# An antibody Fv against a DUF5069 protein

The target is a DUF5069 domain-containing protein from a Verrucomicrobiota bacterium: MSNEKVLALAPNLTRCAPRSVRSPLGPYGAIAARALDKCRAEIAGCAGPYHYNCPLDRAFFNFTKIDAAEFKTFVATGANDQEVADWAANKSRVRDARLILLWNLRFRFHPINLILEFDDWLHVRRNGRKARDRAERQI

The starting Fv, numbered sequentially along each chain: VH: EVQLVESGGGLVQPGGSLRLSCAASGYFFRAIGTHWVRQAPGKGLEWVGYNTEFFDDQNYNEKFKGRFTISSDKSKNTAYLQMNSLRAEDTAVYYCSRQKYDKLYAYWGQGTLVTVSS VL: DIQMTQSPSSLSASVGDRVTITCRASQAIVNYLAWYQQKPGKAPKLLIYSASYLDTGVPSRFSGSGSGTDFTLTISSLQPEDFATYYCQEEYDGRLTFGQGTKVEIK

Predicted structure:
Amino acid sequence: MSNEKVLALAPNLTRCAPRSVRSPLGPYGAIAARALDKCRAEIAGCAGPYHYNCPLDRAFFNFTKIDAAEFKTFVATGANDQEVADWAANKSRVRDARLILLWNLRFRFHPINLILEFDDWLHVRRNGRKARDRAERQI
Amino acid sequence: EVQLVESGGGLVQPGGSLRLSCAASGYFFRAIGTHWVRQAPGKGLEWVGYNTEFFDDQNYNEKFKGRFTISSDKSKNTAYLQMNSLRAEDTAVYYCSRQKYDKLYAYWGQGTLVTVSS
Amino acid sequence: DIQMTQSPSSLSASVGDRVTITCRASQAIVNYLAWYQQKPGKAPKLLIYSASYLDTGVPSRFSGSGSGTDFTLTISSLQPEDFATYYCQEEYDGRLTFGQGTKVEIK
């Protein structure tokens, strides 16, 4: 339906990694931008091994009380980052800026970040190598 | 690497209770959720439920609603399955399985046998 | 809820044979589908995740494919250690659904 817009925004997670856990999306200083990348990639059919609505993403959805399927439906309209951020802020049951800040700090300094950065690095290294190997052979 | 060890299985009377443990050794991610999966003798795999330490995120197979509770102790890297009102059909090997990243990877333990018999 | 049906329930094959196992979902799913191998008395072992990605250390003779409702595990040249029961597993919103299993036996 709105595949053209989503395709233009979706990262190809078969070859690259989503944004880091600490990448911001509107007022959310953690998780939400990464979840959005995986959501777009899932809609576009290029999620690779990455899992939308995994336990990490559910930390964001449980905090805001946003339904992950409803989030995906809105993203599928081709909304850009600002539109998604505004939509999430309006849908969220948590509006207190202090609570959002504390939530952000919890996840920006969470040990999982180092683990995910390493796993993302391995993913890109392995799949970037395969892409180069194929390009070299097509001569 | 990561090892998961289930314990706490054994023989229990119908109507009894039992608590299973799933302890992790080696490097382990506290944000990873724990699934419990069971297998009755000669049968297939059956999902029991799921719980996380940080996210207060849990789901259960409706078949076990009200009888089984999954919990965890962050300080011990251990997840638990509390089983109450046990029945003969609950006889199975119980496995824990823990998701390691934001991918569909899972670590599995070797299982612990629960026998419910008069 | 989604139901996963495997075919066949069992099969007999010889070493060297190409083996294909299918898993059908009751409605279209995303590619959060895994394949497991289980030998008697052992825990399930992950082979394939996200429909087509091999877990580390899994031999390349195993492959996974499919989308929507139909998913396939293929063993290109069956080896003696591959005689086991195979399960597909779907994940949605933290909920797991297993197929009933496919037993691969020596002919």

Every structure and every effect on binding described here is predicted by computation, not measured.

## The VL loops and the VH contacts near target Ile112

The first mutant, VL Glu91Gln, is predicted to bind more weakly than the starting design, which remains the incumbent. In CDR-L3, the glutamate hydrogen-bonds to target His51 and rests against it, whereas glutamine makes only a backbone hydrogen bond. Since the two side chains are similar in size, the lost charge or packing probably matters.

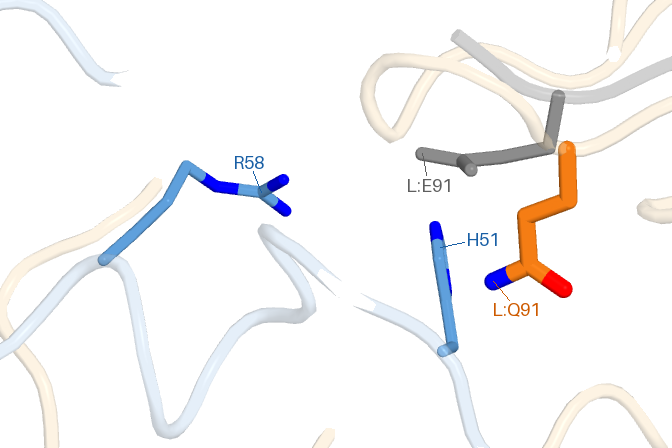
VL Glu91Gln beside target His51 and Arg58, with the old side chain gray, the new one orange and target residues blue. The close-ups each come from a single predicted structure, whose polar contacts are dashed; a bond that most other predictions lack is treated as absent in the text.

VH Phe54Glu/Tyr101Pro is predicted to boost binding and becomes the incumbent. In CDR-H2, the glutamate keeps a backbone hydrogen bond to target Arg106 and adds a hydrogen bond to the existing contact with target His110. In CDR-H3, proline lies against target Ile112 and Leu116, where tyrosine met Ile115, Leu116 and Asp119. The new bond or proline's compact nonpolar fit may outweigh the loss of a salt bridge between VH Lys103 and target Asp119, but the two contributions cannot be separated.

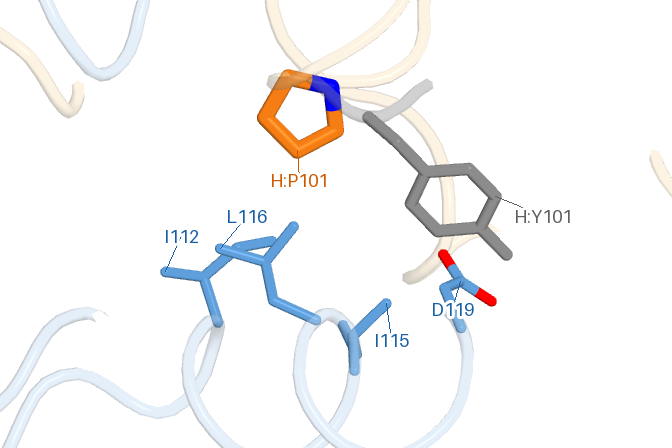
VH Tyr101Pro with target Ile112, Ile115, Leu116 and Asp119.

VH Ile32Leu/VL Val30Ile ranks about level with the incumbent and is not kept. The CDR-H1 leucine holds target Ile112 but loses Pro55, while the CDR-L1 isoleucine meets target Glu42 as valine did. Target His51 trades its hydrogen bond with VL Glu91 for one with VL Ser50, so gains and losses may cancel.

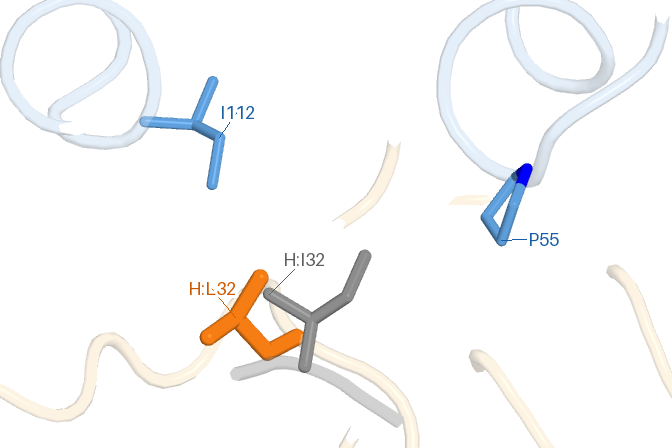
VH Ile32Leu with target Pro55 and Ile112.

With VL Tyr53Lys, the modelled interface deteriorates, and the incumbent stays. The CDR-L2 tyrosine lies against target Gly48, but lysine finds no lasting partner. A flat ring probably covers this stretch of loop backbone better than a flexible, charged chain does.

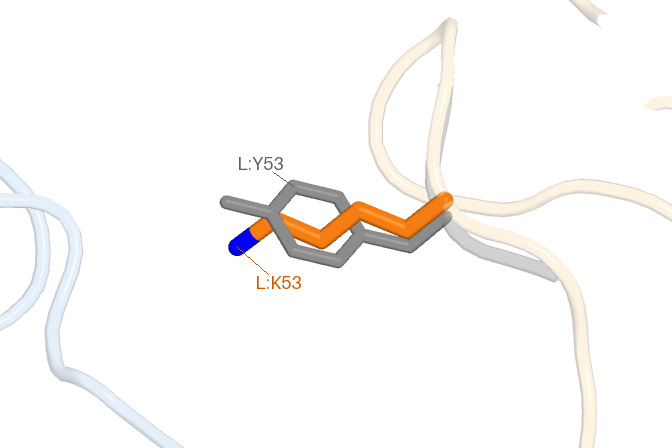
VL Tyr53Lys, with the old binder laid onto the new pose and no target residue near enough to draw.

VL Tyr32His is predicted to strengthen binding and is carried forward. This CDR-L1 histidine preserves the hydrogen bond to target Glu42 and the packing against target His51, but gives up a bond to the backbone of target Tyr52. Nearby, VL Asn31 and VL Ser50 gain hydrogen bonds to the target backbone at Gly48 and Pro49, respectively, while VL Glu91 leaves target His51. The smaller ring may let its neighbours settle against the target loop.

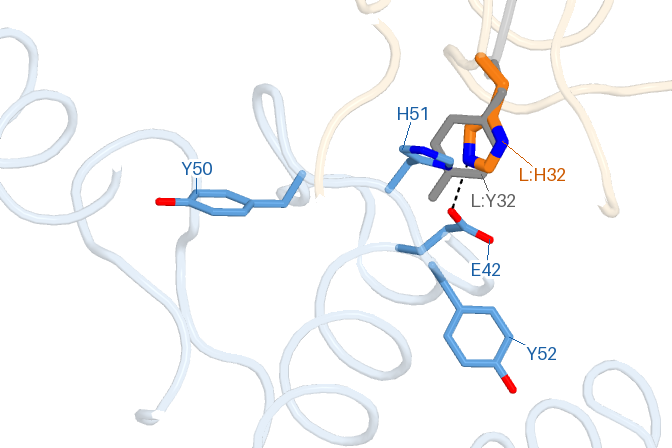
VL Tyr32His with target Glu42, Tyr50, His51 and Tyr52.

## CDR-H3 and its VL neighbours around target His51

VH Asp102Leu/VL Ser50Trp ranks far lower and is discarded. The CDR-H3 aspartate forms salt bridges with target Arg34 and Lys38, plus a backbone-to-backbone hydrogen bond with target His51. Leucine loses all three and simply rests against target Tyr50 and Asp119. The CDR-L2 tryptophan retains serine's contacts with target Pro49, so the missing aspartate is the likelier cause, although the added bulk could contribute.

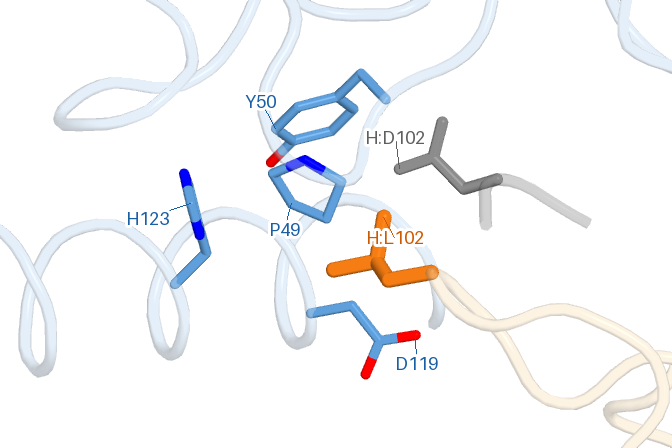
VH Asp102Leu with target Pro49, Tyr50, Asp119 and His123, the old binder laid onto the new pose.

VH Leu104Met/VL Glu91Asp leaves predicted binding essentially unchanged, so the incumbent stands. Methionine in CDR-H3 sits against target His51, as leucine does. VL Glu91 by now forms a salt bridge with target Arg58, which the shorter aspartate loses, only grazing target His51. The pair shows no net cost from that loss.

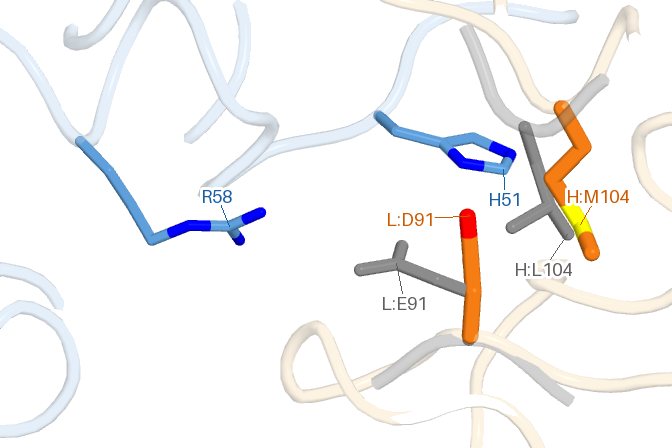
VH Leu104Met/VL Glu91Asp with target His51 and Arg58.

VH Pro101Tyr/VL His32Arg is predicted to diminish binding and is dropped. Restoring tyrosine removes a backbone hydrogen bond with target Leu56 and packing against target Leu116, leaving only the contact with target Ile112. Arginine gains a salt bridge to target Glu42 and a hydrogen bond to the backbone of target Tyr52. Those gains may fail to offset the CDR-H3 losses, or arginine may itself fit less well than histidine.

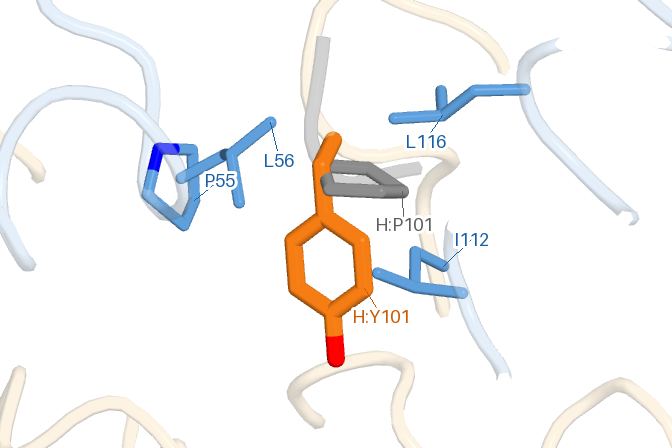
VH Pro101Tyr with target Pro55, Leu56, Ile112 and Leu116.

## CDR-H2 and CDR-L3 at target Arg106 and Arg58

VH Glu54Arg with VL Asn31Ile/Glu91Asp/Tyr92Pro is predicted to bind much more weakly and is not retained. Arginine keeps the glutamate's contacts with target Arg106 and His110, though it brings positive charge near another arginine. In VL, isoleucine cannot reproduce asparagine's hydrogen bond to target Gly48, aspartate loses the bridge to target Arg58, and proline exchanges one glancing contact for another. VL Val30, Ser50 and Tyr53 also lose contacts, suggesting a broad loosening that cannot be assigned to one substitution.

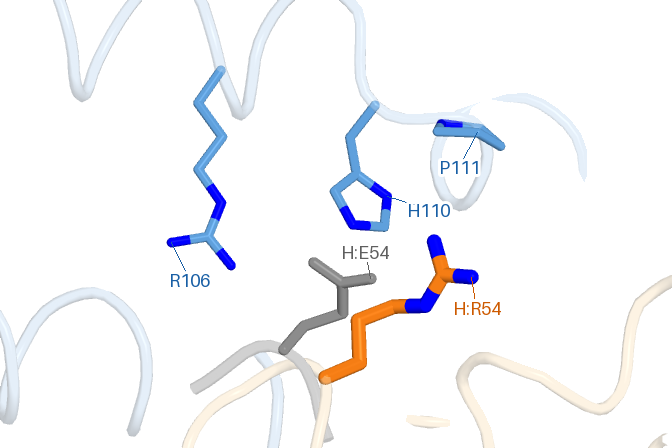
VH Glu54Arg with target Arg106, His110 and Pro111.

On its own, VL Glu91Asp ranks about the same as the incumbent, which keeps its glutamate. Again the salt bridge to target Arg58 disappears, and the aspartate just brushes target His51. Set beside the glutamine mutant, this suggests that negative charge here matters more than that particular bridge.

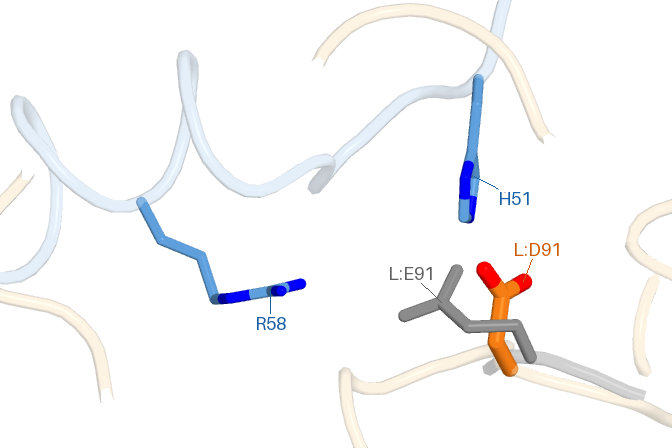
VL Glu91Asp with target His51 and Arg58.

## The target surface from Pro49 to Ala59

The modelled interface deteriorates sharply with VH Phe55Asp/Gln99Leu/Asp102Trp plus VL Val30Asn, and the incumbent stays. VH Phe55 in CDR-H2 covers a nonpolar patch of target Pro55, Leu56, Ala59 and Phe107, which aspartate abandons for target Asn62. In CDR-H3, leucine keeps glutamine's contact with target Pro55, but tryptophan forfeits the salt bridges to target Arg34 and Lys38. VL Asn30 loses touch with target Glu42, and the whole binder shifts. Putting charge on a nonpolar patch while removing it from a basic site plausibly explains much of the decline.

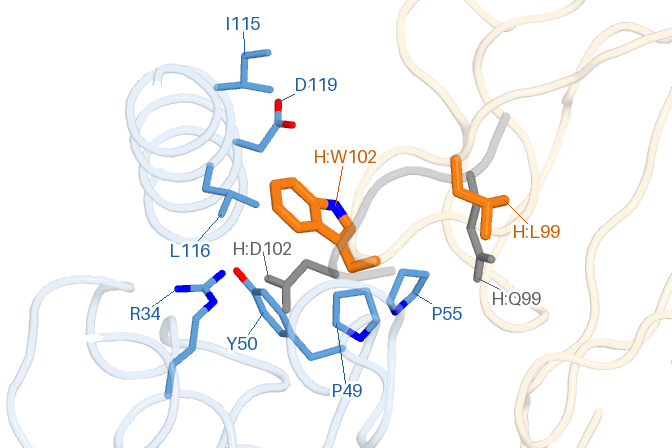
VH Gln99Leu/Asp102Trp with target Arg34, Pro49, Tyr50, Pro55, Ile115, Leu116 and Asp119.

VH Pro101Gly/Asp102Gly with VL Ser50Asn/Gly94Arg is predicted to weaken binding and is set aside. Neither glycine holds a stable contact, and together they probably make CDR-H3 more flexible. The new CDR-L3 arginine lies against target Arg58, bringing like charges together. VL Asn50 hydrogen-bonds to target His51 and the target backbone at Gly48 and Tyr50, apparently without making up the difference.

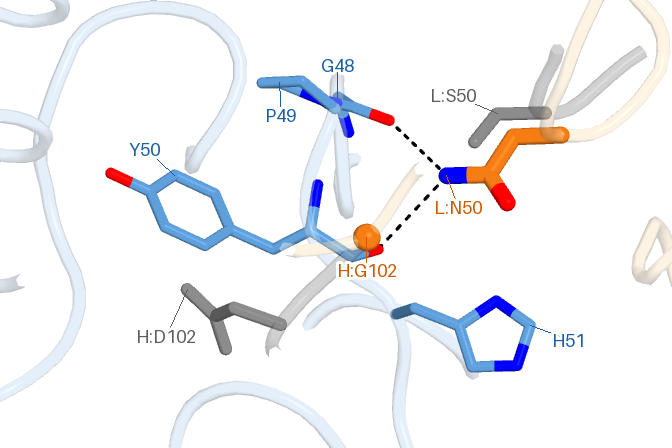
VH Asp102Gly/VL Ser50Asn with target Gly48, Pro49, Tyr50 and His51, the old binder laid onto the new pose.

VH Gly33Thr/Lys100Leu/Lys103Ile/Leu104Met is predicted to bind much more tightly and becomes the incumbent. Isoleucine covers target Pro49 and Tyr50 as lysine did, but without a charge. Methionine stays against target His51 and adds a backbone-to-backbone hydrogen bond with target Pro49. VH Thr33 and Leu100 only skim the target. The salt bridge from VH Lys100 to target Asp119 is lost, but VH Arg30 in CDR-H1 takes it over and joins VH Phe28 against target Phe118.

A less charged CDR-H3 and a more engaged CDR-H1 may explain the gain. No substitution is isolated, and the methionine brought no evident benefit in its earlier pairing.

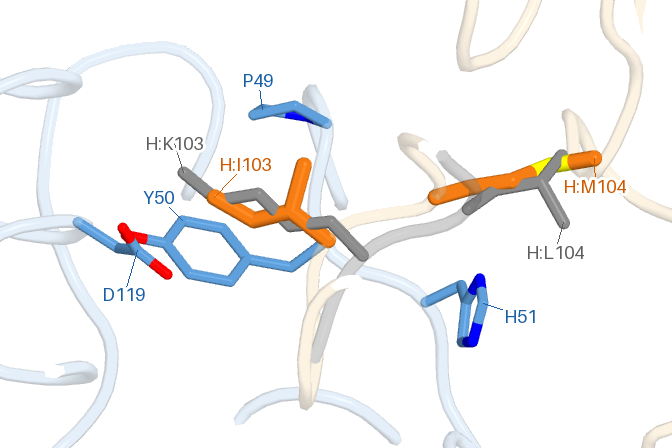
VH Lys103Ile/Leu104Met with target Pro49, Tyr50, His51 and Asp119.

VL Glu91His ranks lower, so glutamate stays. Histidine leans on target His51 instead of bridging to target Arg58. Hydrogen bonds from VH Tyr50 to target Arg58 and from VL Asn31 to target Gly48 also vanish. Because aspartate loses the same bridge without penalty, the missing negative charge or these indirect losses are the likelier explanation.

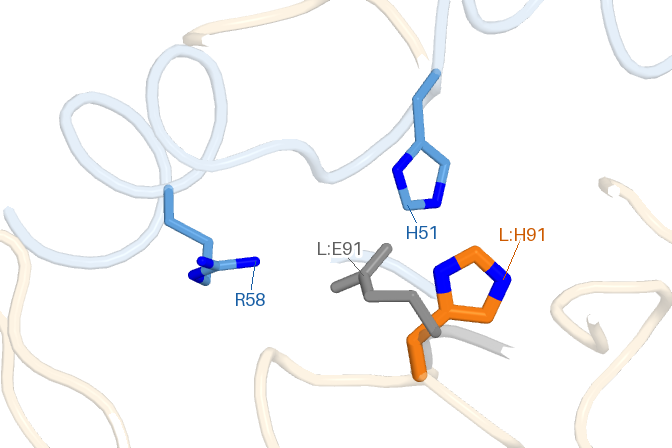
VL Glu91His with target His51 and Arg58.

## The whole interface

The best design overall carries VH Gly33Thr/Phe54Glu/Lys100Leu/Tyr101Pro/Lys103Ile/Leu104Met and VL Tyr32His. It ranks far higher than the starting design, and its interface is modelled with confidence.

Its sequence: VH: EVQLVESGGGLVQPGGSLRLSCAASGYFFRAITTHWVRQAPGKGLEWVGYNTEEFDDQNYNEKFKGRFTISSDKSKNTAYLQMNSLRAEDTAVYYCSRQLPDIMYAYWGQGTLVTVSS VL: DIQMTQSPSSLSASVGDRVTITCRASQAIVNHLAWYQQKPGKAPKLLIYSASYLDTGVPSRFSGSGSGTDFTLTISSLQPEDFATYYCQEEYDGRLTFGQGTKVEIK

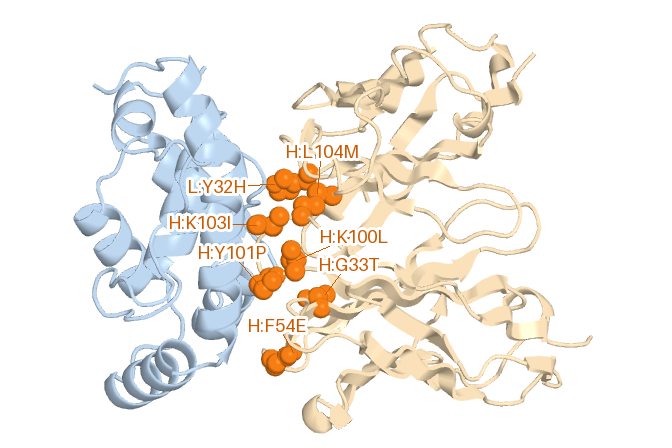
The final complex, with the target pale blue, the binder pale orange and side chains that differ from the start as orange spheres.

Against this target, the predictions favor a CDR-H3 with one well-placed charge among nonpolar neighbours. VH Asp102 pairs with target Arg34 and Lys38, VH Pro101 fits against target Ile112, Ile115 and Leu116, and VH Ile103 and Met104 cover the target loop from Pro49 to His51. Aromatic VH Phe55 occupies the patch around target Pro55, while VH Phe28 and Arg30 engage target Phe118 and Asp119. Support for these choices comes from contacts and combined substitutions.

Single substitutions speak more directly for VL, where the predictions favor histidine over tyrosine at position 32, tyrosine over lysine at 53, and an acidic side chain over glutamine or histidine at 91. They disfavor combinations that remove VH Asp102, put a charge in place of VH Phe55, or set arginine beside target Arg58 or Arg106.